# Mutating an antibody Fv against an Azospirillum DUF2783 protein

The target is a DUF2783 domain-containing protein from Azospirillum: MTDNLPARVAALELLVEQLIYERVMMTDSPDTAVRTAMGMLTQMASERPGVPPAAVGALADVLAQVMMRLEESR

The starting Fv, with its heavy and light chains each numbered sequentially: VH: EVQLVQSGAEVKKPGASVKVSCKASGYTFTNYLIHWVRQAPGQGLEWIGGIFVLVGKTFYRRKFQGRVTMTADTSTSTVYMELSSLRSEDTAVYYCAREKITEYYFDYWGQGTLVTVSS VL: DVQVTQSPSSLSASVGDRVTITCRSSESLRYSDGKNRLSWYLHKPGKAPQLLIYEASNRASGVPDRFSGSGSGTDFTLTISSLQPEDFATYYCQQDLFLRSTFGQGTKVEIK

A model of the two together, with the target as the first chain:
Amino acid sequence: MTDNLPARVAALELLVEQLIYERVMMTDSPDTAVRTAMGMLTQMASERPGVPPAAVGALADVLAQVMMRLEESR
Amino acid sequence: EVQLVQSGAEVKKPGASVKVSCKASGYTFTNYLIHWVRQAPGQGLEWIGGIFVLVGKTFYRRKFQGRVTMTADTSTSTVYMELSSLRSEDTAVYYCAREKITEYYFDYWGQGTLVTVSS
Amino acid sequence: DVQVTQSPSSLSASVGDRVTITCRSSESLRYSDGKNRLSWYLHKPGKAPQLLIYEASNRASGVPDRFSGSGSGTDFTLTISSLQPEDFATYYCQQDLFLRSTFGQGTKVEIK
């Protein structure tokens, strides 16, 4: 059975979210850092053929969740 | 040329809902947030909320939480703002505006949509 | 929440006058990148708001040289060096520090 795949993906997304959060919190301007990352992601997606829209969406979703955590921590 | 074209004026009764659209053209839609700002008669500009159109994530001013829903359709480059449980004080001109994800200002605005709430 | 407060609420001036509007933020809008997350907008009845100044001091494209912005941190100023008849409007400062934006209450500039 491969029925644990959604759980494994969720765990990886949470781990990636936490690592990004910790990384941006090490900067002097965490909100600028995450906005820059989002801008780079959207630019990469528009410039690279073959990047699936769903993959861009998943990455953007993780970055947006980091932004929400930053707002809540104020 | 950058354009944000909004839907036409609406007249609603208290307790109803209104849905205003904002169609973007002339730029890469997914590189920007879309914000909604309103101005009631005799009042200043009031920020309502915004949306990351790429992923549909929304951020609302607390006083509107629970009454406002913003959605985006990337295939038509259109954002929608729906406001429910309307009251007379919701009478205002509603504007959409864009903000590039990497910036901190609203550079282009829609023409505005008058929403009138009256019994 | 970050609050921004404008002064004055309204003013009357003659064509050619120097007009100064202030905006004060409840917390610093400048971070280590040196950018102030403050903008100024012009708004006339029946028209969309128009961006005048971004990052406290940068004029938006097409904005006349008579408009200038200054200040940093918590205290900001919009200056119109020589008021023209088309400059009667309401002016707003806006903070955009994080996701949640706030506008000042507005300054109505009336031409005598």

All structures and effects described here come from computation rather than experiment.

Round 1. Under light F98Y, predicted binding to the target is better. The starting Fv has no reliably modelled pose, whereas the variant settles with this CDR-L3 tyrosine against target D31 and R74. The added hydroxyl may suit these charged neighbours better than a bare phenyl ring does. The variant becomes the parent sequence, on which new mutations are made.

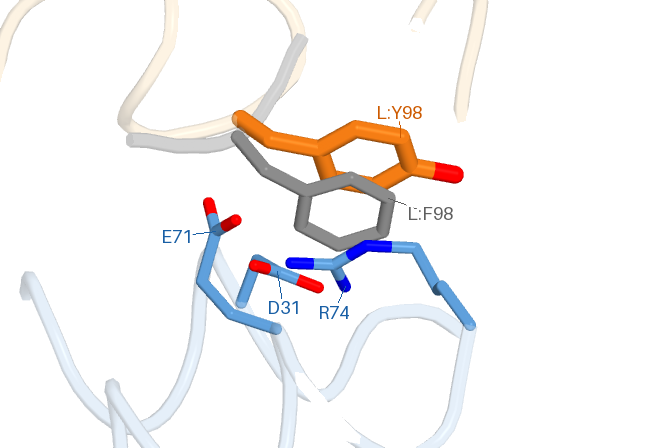
Light F98Y beside target D31, E71 and R74, with the old side chain in gray, the new one in orange and target residues in blue. In every panel, a dashed line is a polar contact in that particular model; the description keeps to bonds found in a majority of the models.

Round 2. It seems from the prediction that the light R100K variant binds about as strongly as the parent sequence. Arginine lies against target E71 and forms a salt bridge with it, while lysine keeps only the packing. That suggests the bridge itself adds little. The parent sequence stays as it is.

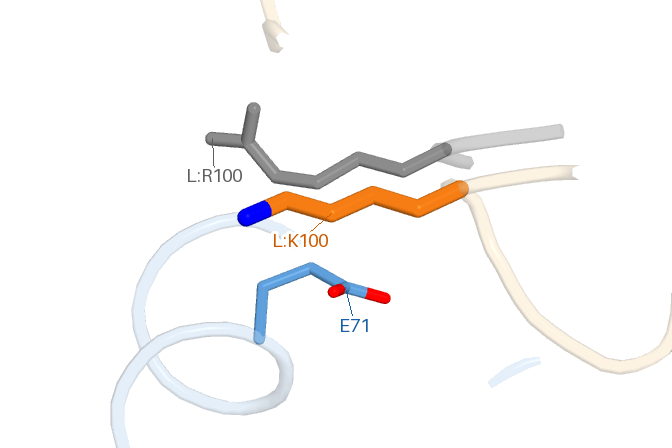
Light R100K beside target E71.

Round 3. Heavy T28S appears to have no effect on modelled binding. The CDR-H1 threonine only grazes target S46, and serine, one methyl group smaller, makes no lasting contact. There is probably little to lose at this edge of the interface, and the mutation is not kept.

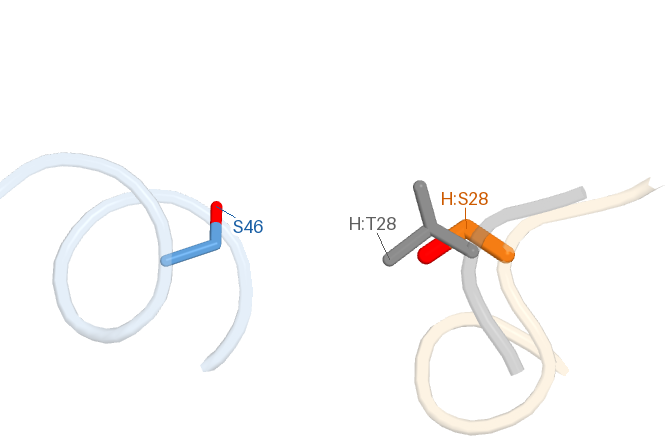
Heavy T28S near target S46.

Round 4. The combined heavy F52Y and light Y98H change is neutral for predicted binding and is set aside. The CDR-H2 ring at heavy 52 moves from target M67 to M38. Histidine at light 98 hydrogen bonds to target D31 and R74, both of which tyrosine rests against, and retains the packing with R74. Meanwhile, heavy N31 loses its hydrogen bond to target T42, so gains and losses may cancel.

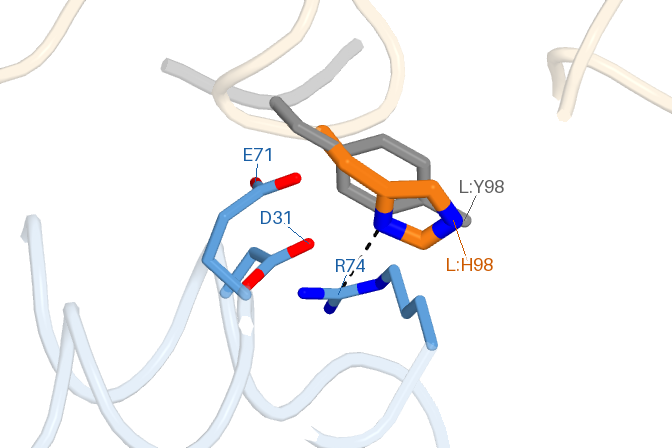
Light Y98H with target D31, E71 and R74.

Round 5. Under heavy L33F and light R100K together, computed binding is better, and both enter the parent sequence. In CDR-H1, phenylalanine lies against target R35, which leucine only brushes, while the lysine again touches target E71 without a salt bridge. Heavy K57 gains a hydrogen bond to target Q65 and light L99 reaches target E71, although heavy F52 leaves target M67. Since light R100K alone is neutral, the phenylalanine is the likelier cause, perhaps because aromatic rings pair well with arginine's flat, charged tip.

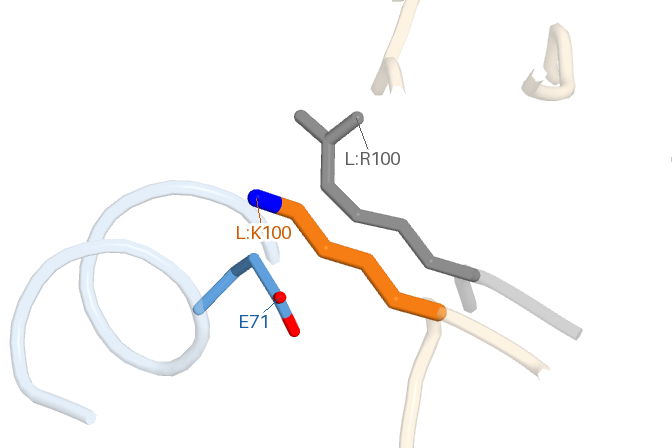
Light R100K next to target E71.

Round 6. It seems that the variant with heavy V55S and light Y31L binds about as strongly as the parent sequence in the model. Serine keeps valine's contact with target A60 but not D61. In CDR-L1, leucine only skims target S29 and T32, where tyrosine sits more closely. A new backbone hydrogen bond between light Y98 and target R35 may offset these losses. Neither mutation is carried forward.

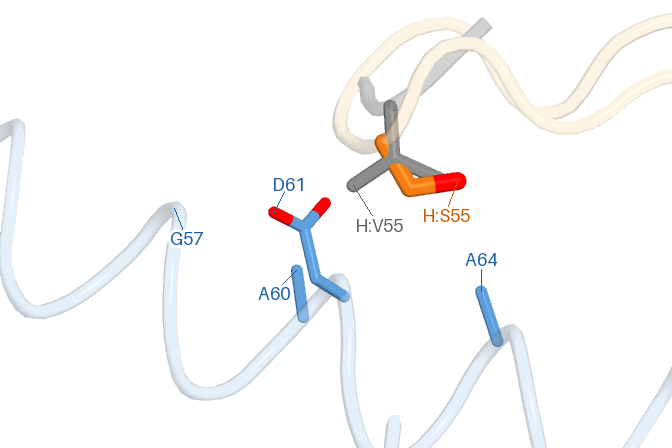
Heavy V55S with target G57, A60, D61 and A64.

Round 7. Light Y98S appears to impair predicted binding and is dropped. Serine still touches target D31 but loses tyrosine's contact with R74, and neighbouring light L99 comes away from target E71. A hydroxyl alone seems insufficient here without a ring to span the gap.

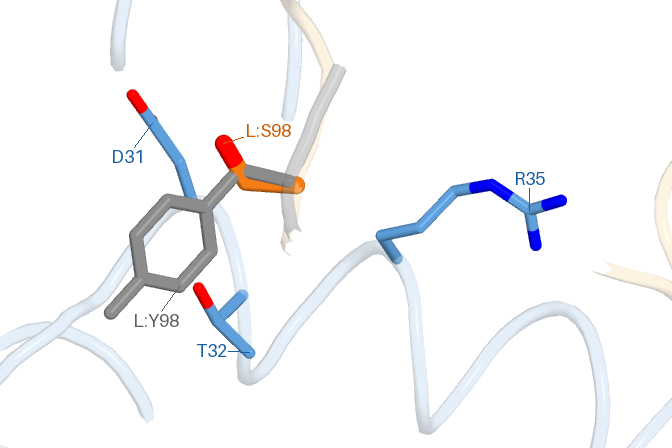
Light Y98S with target D31, T32 and R35, the old binder overlaid on the new pose.

Round 8. The paired heavy I101D and light K100N change badly hurts modelled binding, leaving no dependable pose. In the parent sequence, which stands, the CDR-H3 isoleucine nestles against target M38 and M67 and makes a backbone hydrogen bond to R35. Aspartate would put a charge beside those nonpolar methionines, and asparagine would offer target E71 a shorter, uncharged partner. Either mutation or both could be responsible.

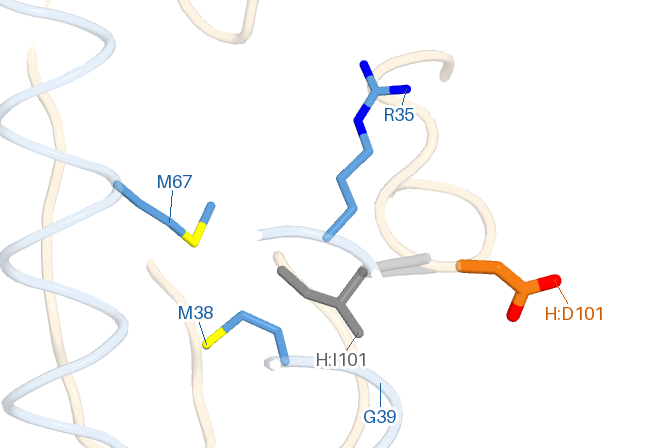
Heavy I101D with target R35, M38, G39 and M67.

Round 9. Under heavy Y104L and light Y31Q, predicted binding is far worse, and the pair is discarded. The CDR-H3 tyrosine hydrogen bonds to target T32 and leans on R35; leucine does neither, and heavy F33 also loses contact with that arginine. The glutamine trades packing against target S29 and T32 for hydrogen bonds to both. The contacts point toward heavy Y104L, but neither mutation is tested alone.

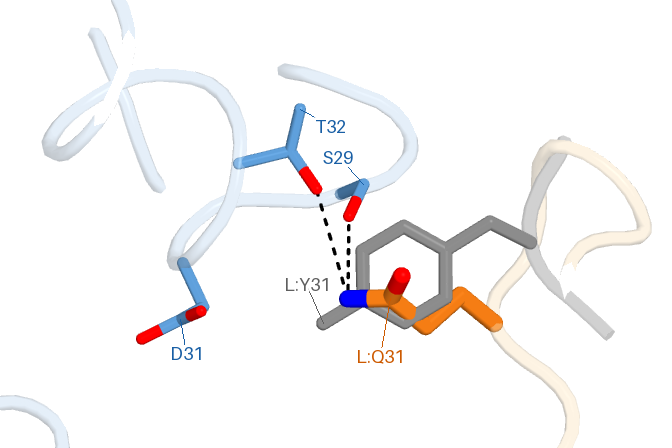
Light Y31Q with target S29, D31 and T32.

Round 10. It seems from the computation that the light Y98E variant binds much less strongly than the parent sequence, so tyrosine stays. No credible pose emerges. Glutamate removes the ring that meets target D31 and R74, and its negative charge is plausibly repelled by target D31 and nearby E71.

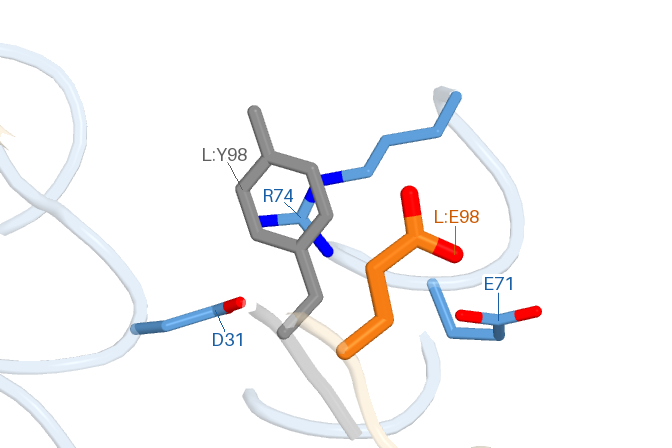
Light Y98E with target D31, E71 and R74.

Round 11. Heavy F33D with light L99Y appears to impair modelled binding severely, and neither is kept. Aspartate removes the ring beside target R35, while tyrosine adds bulk where leucine meets target E71. An acid might look like a natural partner for arginine, but this variant cannot be placed with confidence, so contacts cannot show which mutation does the damage.

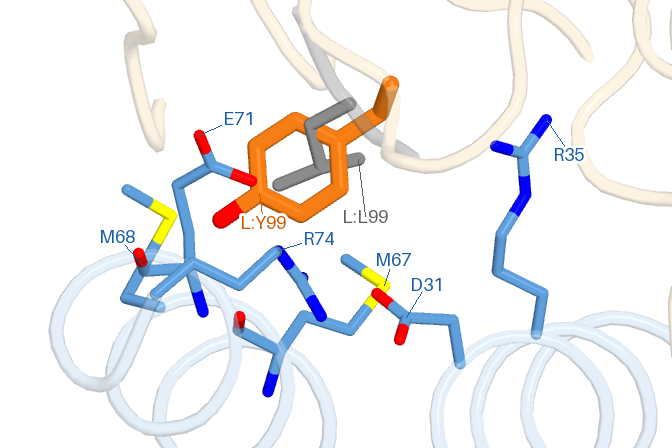
Light L99Y with target D31, R35, M67, M68, E71 and R74, the variant overlaid on the earlier design's pose.

Round 12. The light K100G change greatly hurts predicted binding, gives no reliable pose and is rejected. Glycine removes the side chain that lies along target E71 and may also loosen CDR-L3. Because arginine and lysine both serve here, length, positive charge or both probably matter.

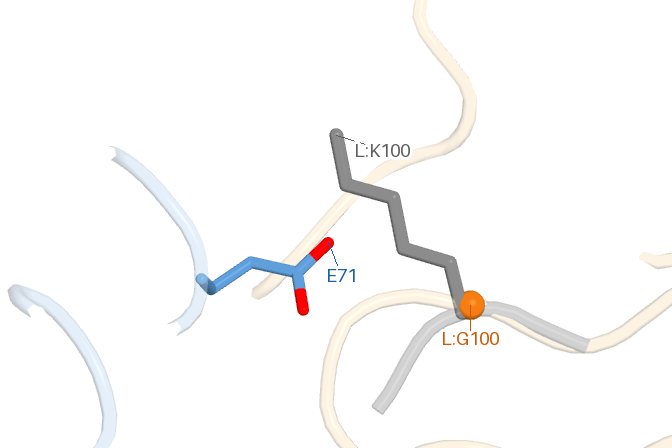
Light K100G near target E71, the variant overlaid on the earlier design's pose.

Round 13. Under heavy F33S and light R37Y, computed binding is worse, and the parent sequence is unchanged. Phenylalanine's packing with target R35 and arginine's hydrogen bond to target T32 both vanish, and neither replacement finds a steady partner. The pose shifts, bringing heavy N31 to target Q43 and heavy F52 to target R35 and G39. Those gains apparently fall short, as heavy L54, V55 and K57 lose their respective contacts with target A60, D61 and Q65.

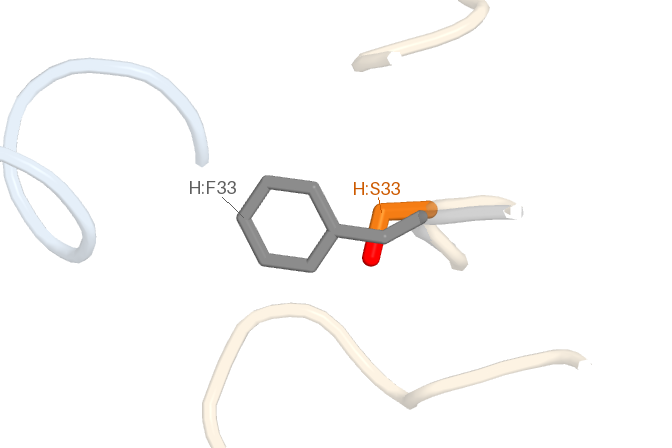
Heavy F33S, with the old binder overlaid on the new pose and no target residue close enough to draw.

Round 14. It seems that the heavy V55L variant binds far less strongly than the parent sequence in the model, so valine remains. Leucine touches the same target residues, A60 and D61, but heavy L54 loses its contact with A60 and heavy K57 its hydrogen bond to target Q65. One extra carbon may be enough to push the surrounding loop off the target helix.

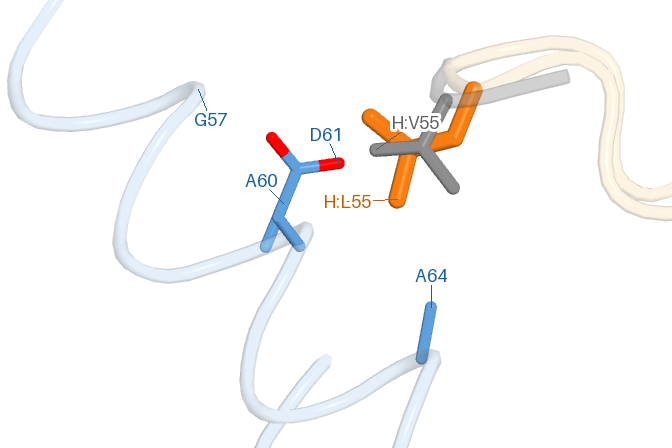
Heavy V55L with target G57, A60, D61 and A64.

Round 15. Heavy E99Q appears to improve predicted binding and is kept. This CDR-H3 glutamate forms a salt bridge with target R35, whereas neutral glutamine hardly reaches it, and heavy F33 loses its packing there too. In exchange, heavy K57 gains a salt bridge with target D61 and packing against Q65, light S32 meets target D28, and heavy Y104 switches its hydrogen bond from target T32 to D31. Releasing one salt bridge may let the other loops seat better.

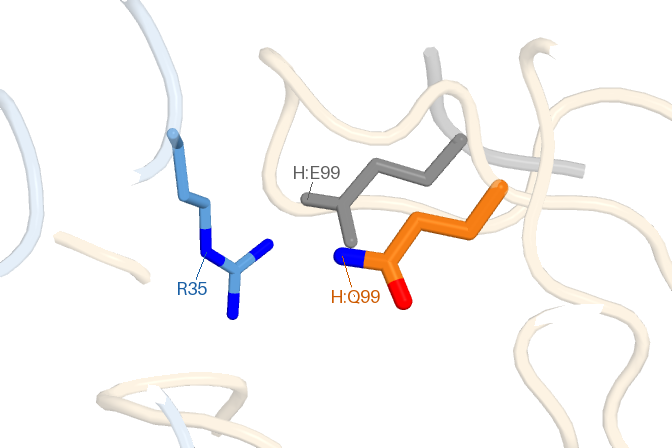
Heavy E99Q near target R35.

The best design carries heavy L33F and E99Q with light F98Y and R100K. It has a confidently modelled interface and is predicted to bind far better than the start: VH: EVQLVQSGAEVKKPGASVKVSCKASGYTFTNYFIHWVRQAPGQGLEWIGGIFVLVGKTFYRRKFQGRVTMTADTSTSTVYMELSSLRSEDTAVYYCARQKITEYYFDYWGQGTLVTVSS VL: DVQVTQSPSSLSASVGDRVTITCRSSESLRYSDGKNRLSWYLHKPGKAPQLLIYEASNRASGVPDRFSGSGSGTDFTLTISSLQPEDFATYYCQQDLYLKSTFGQGTKVEIK

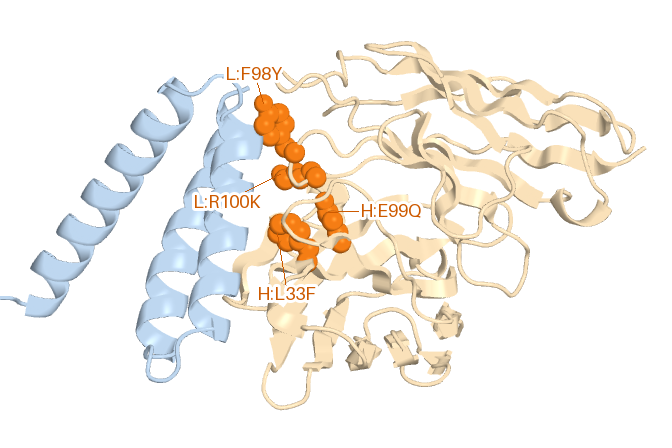
The final complex, with the target in pale blue, the binder in pale orange and side chains that differ from the start as orange spheres.

So what does this target want? The predictions favor a binder that surrounds target R35, with heavy Y104 packed against it and backbone hydrogen bonds involving heavy I101, heavy E103 and light Y98. Nonpolar side chains at heavy 52, heavy 101 and light 99 cover target M38, M67 and M68. On the flanks, heavy K57 pairs with target D61, while light Y31, S32, D33 and R37 make polar contacts along target D28 to T32.

Among the mutated positions, the predictions favor a polar ring at light 98, a long basic side chain at light 100, a compact one at heavy 55 and glutamine over glutamate at heavy 99. Phenylalanine is probably preferred at heavy 33, although its contact does not persist in the final model. They argue against serine or glutamate at light 98, glycine at light 100 and leucine at heavy 55. Aspartate at heavy 33 or 101, leucine at heavy 104 and tyrosine at light 99 also look risky, though that evidence comes only from paired mutations.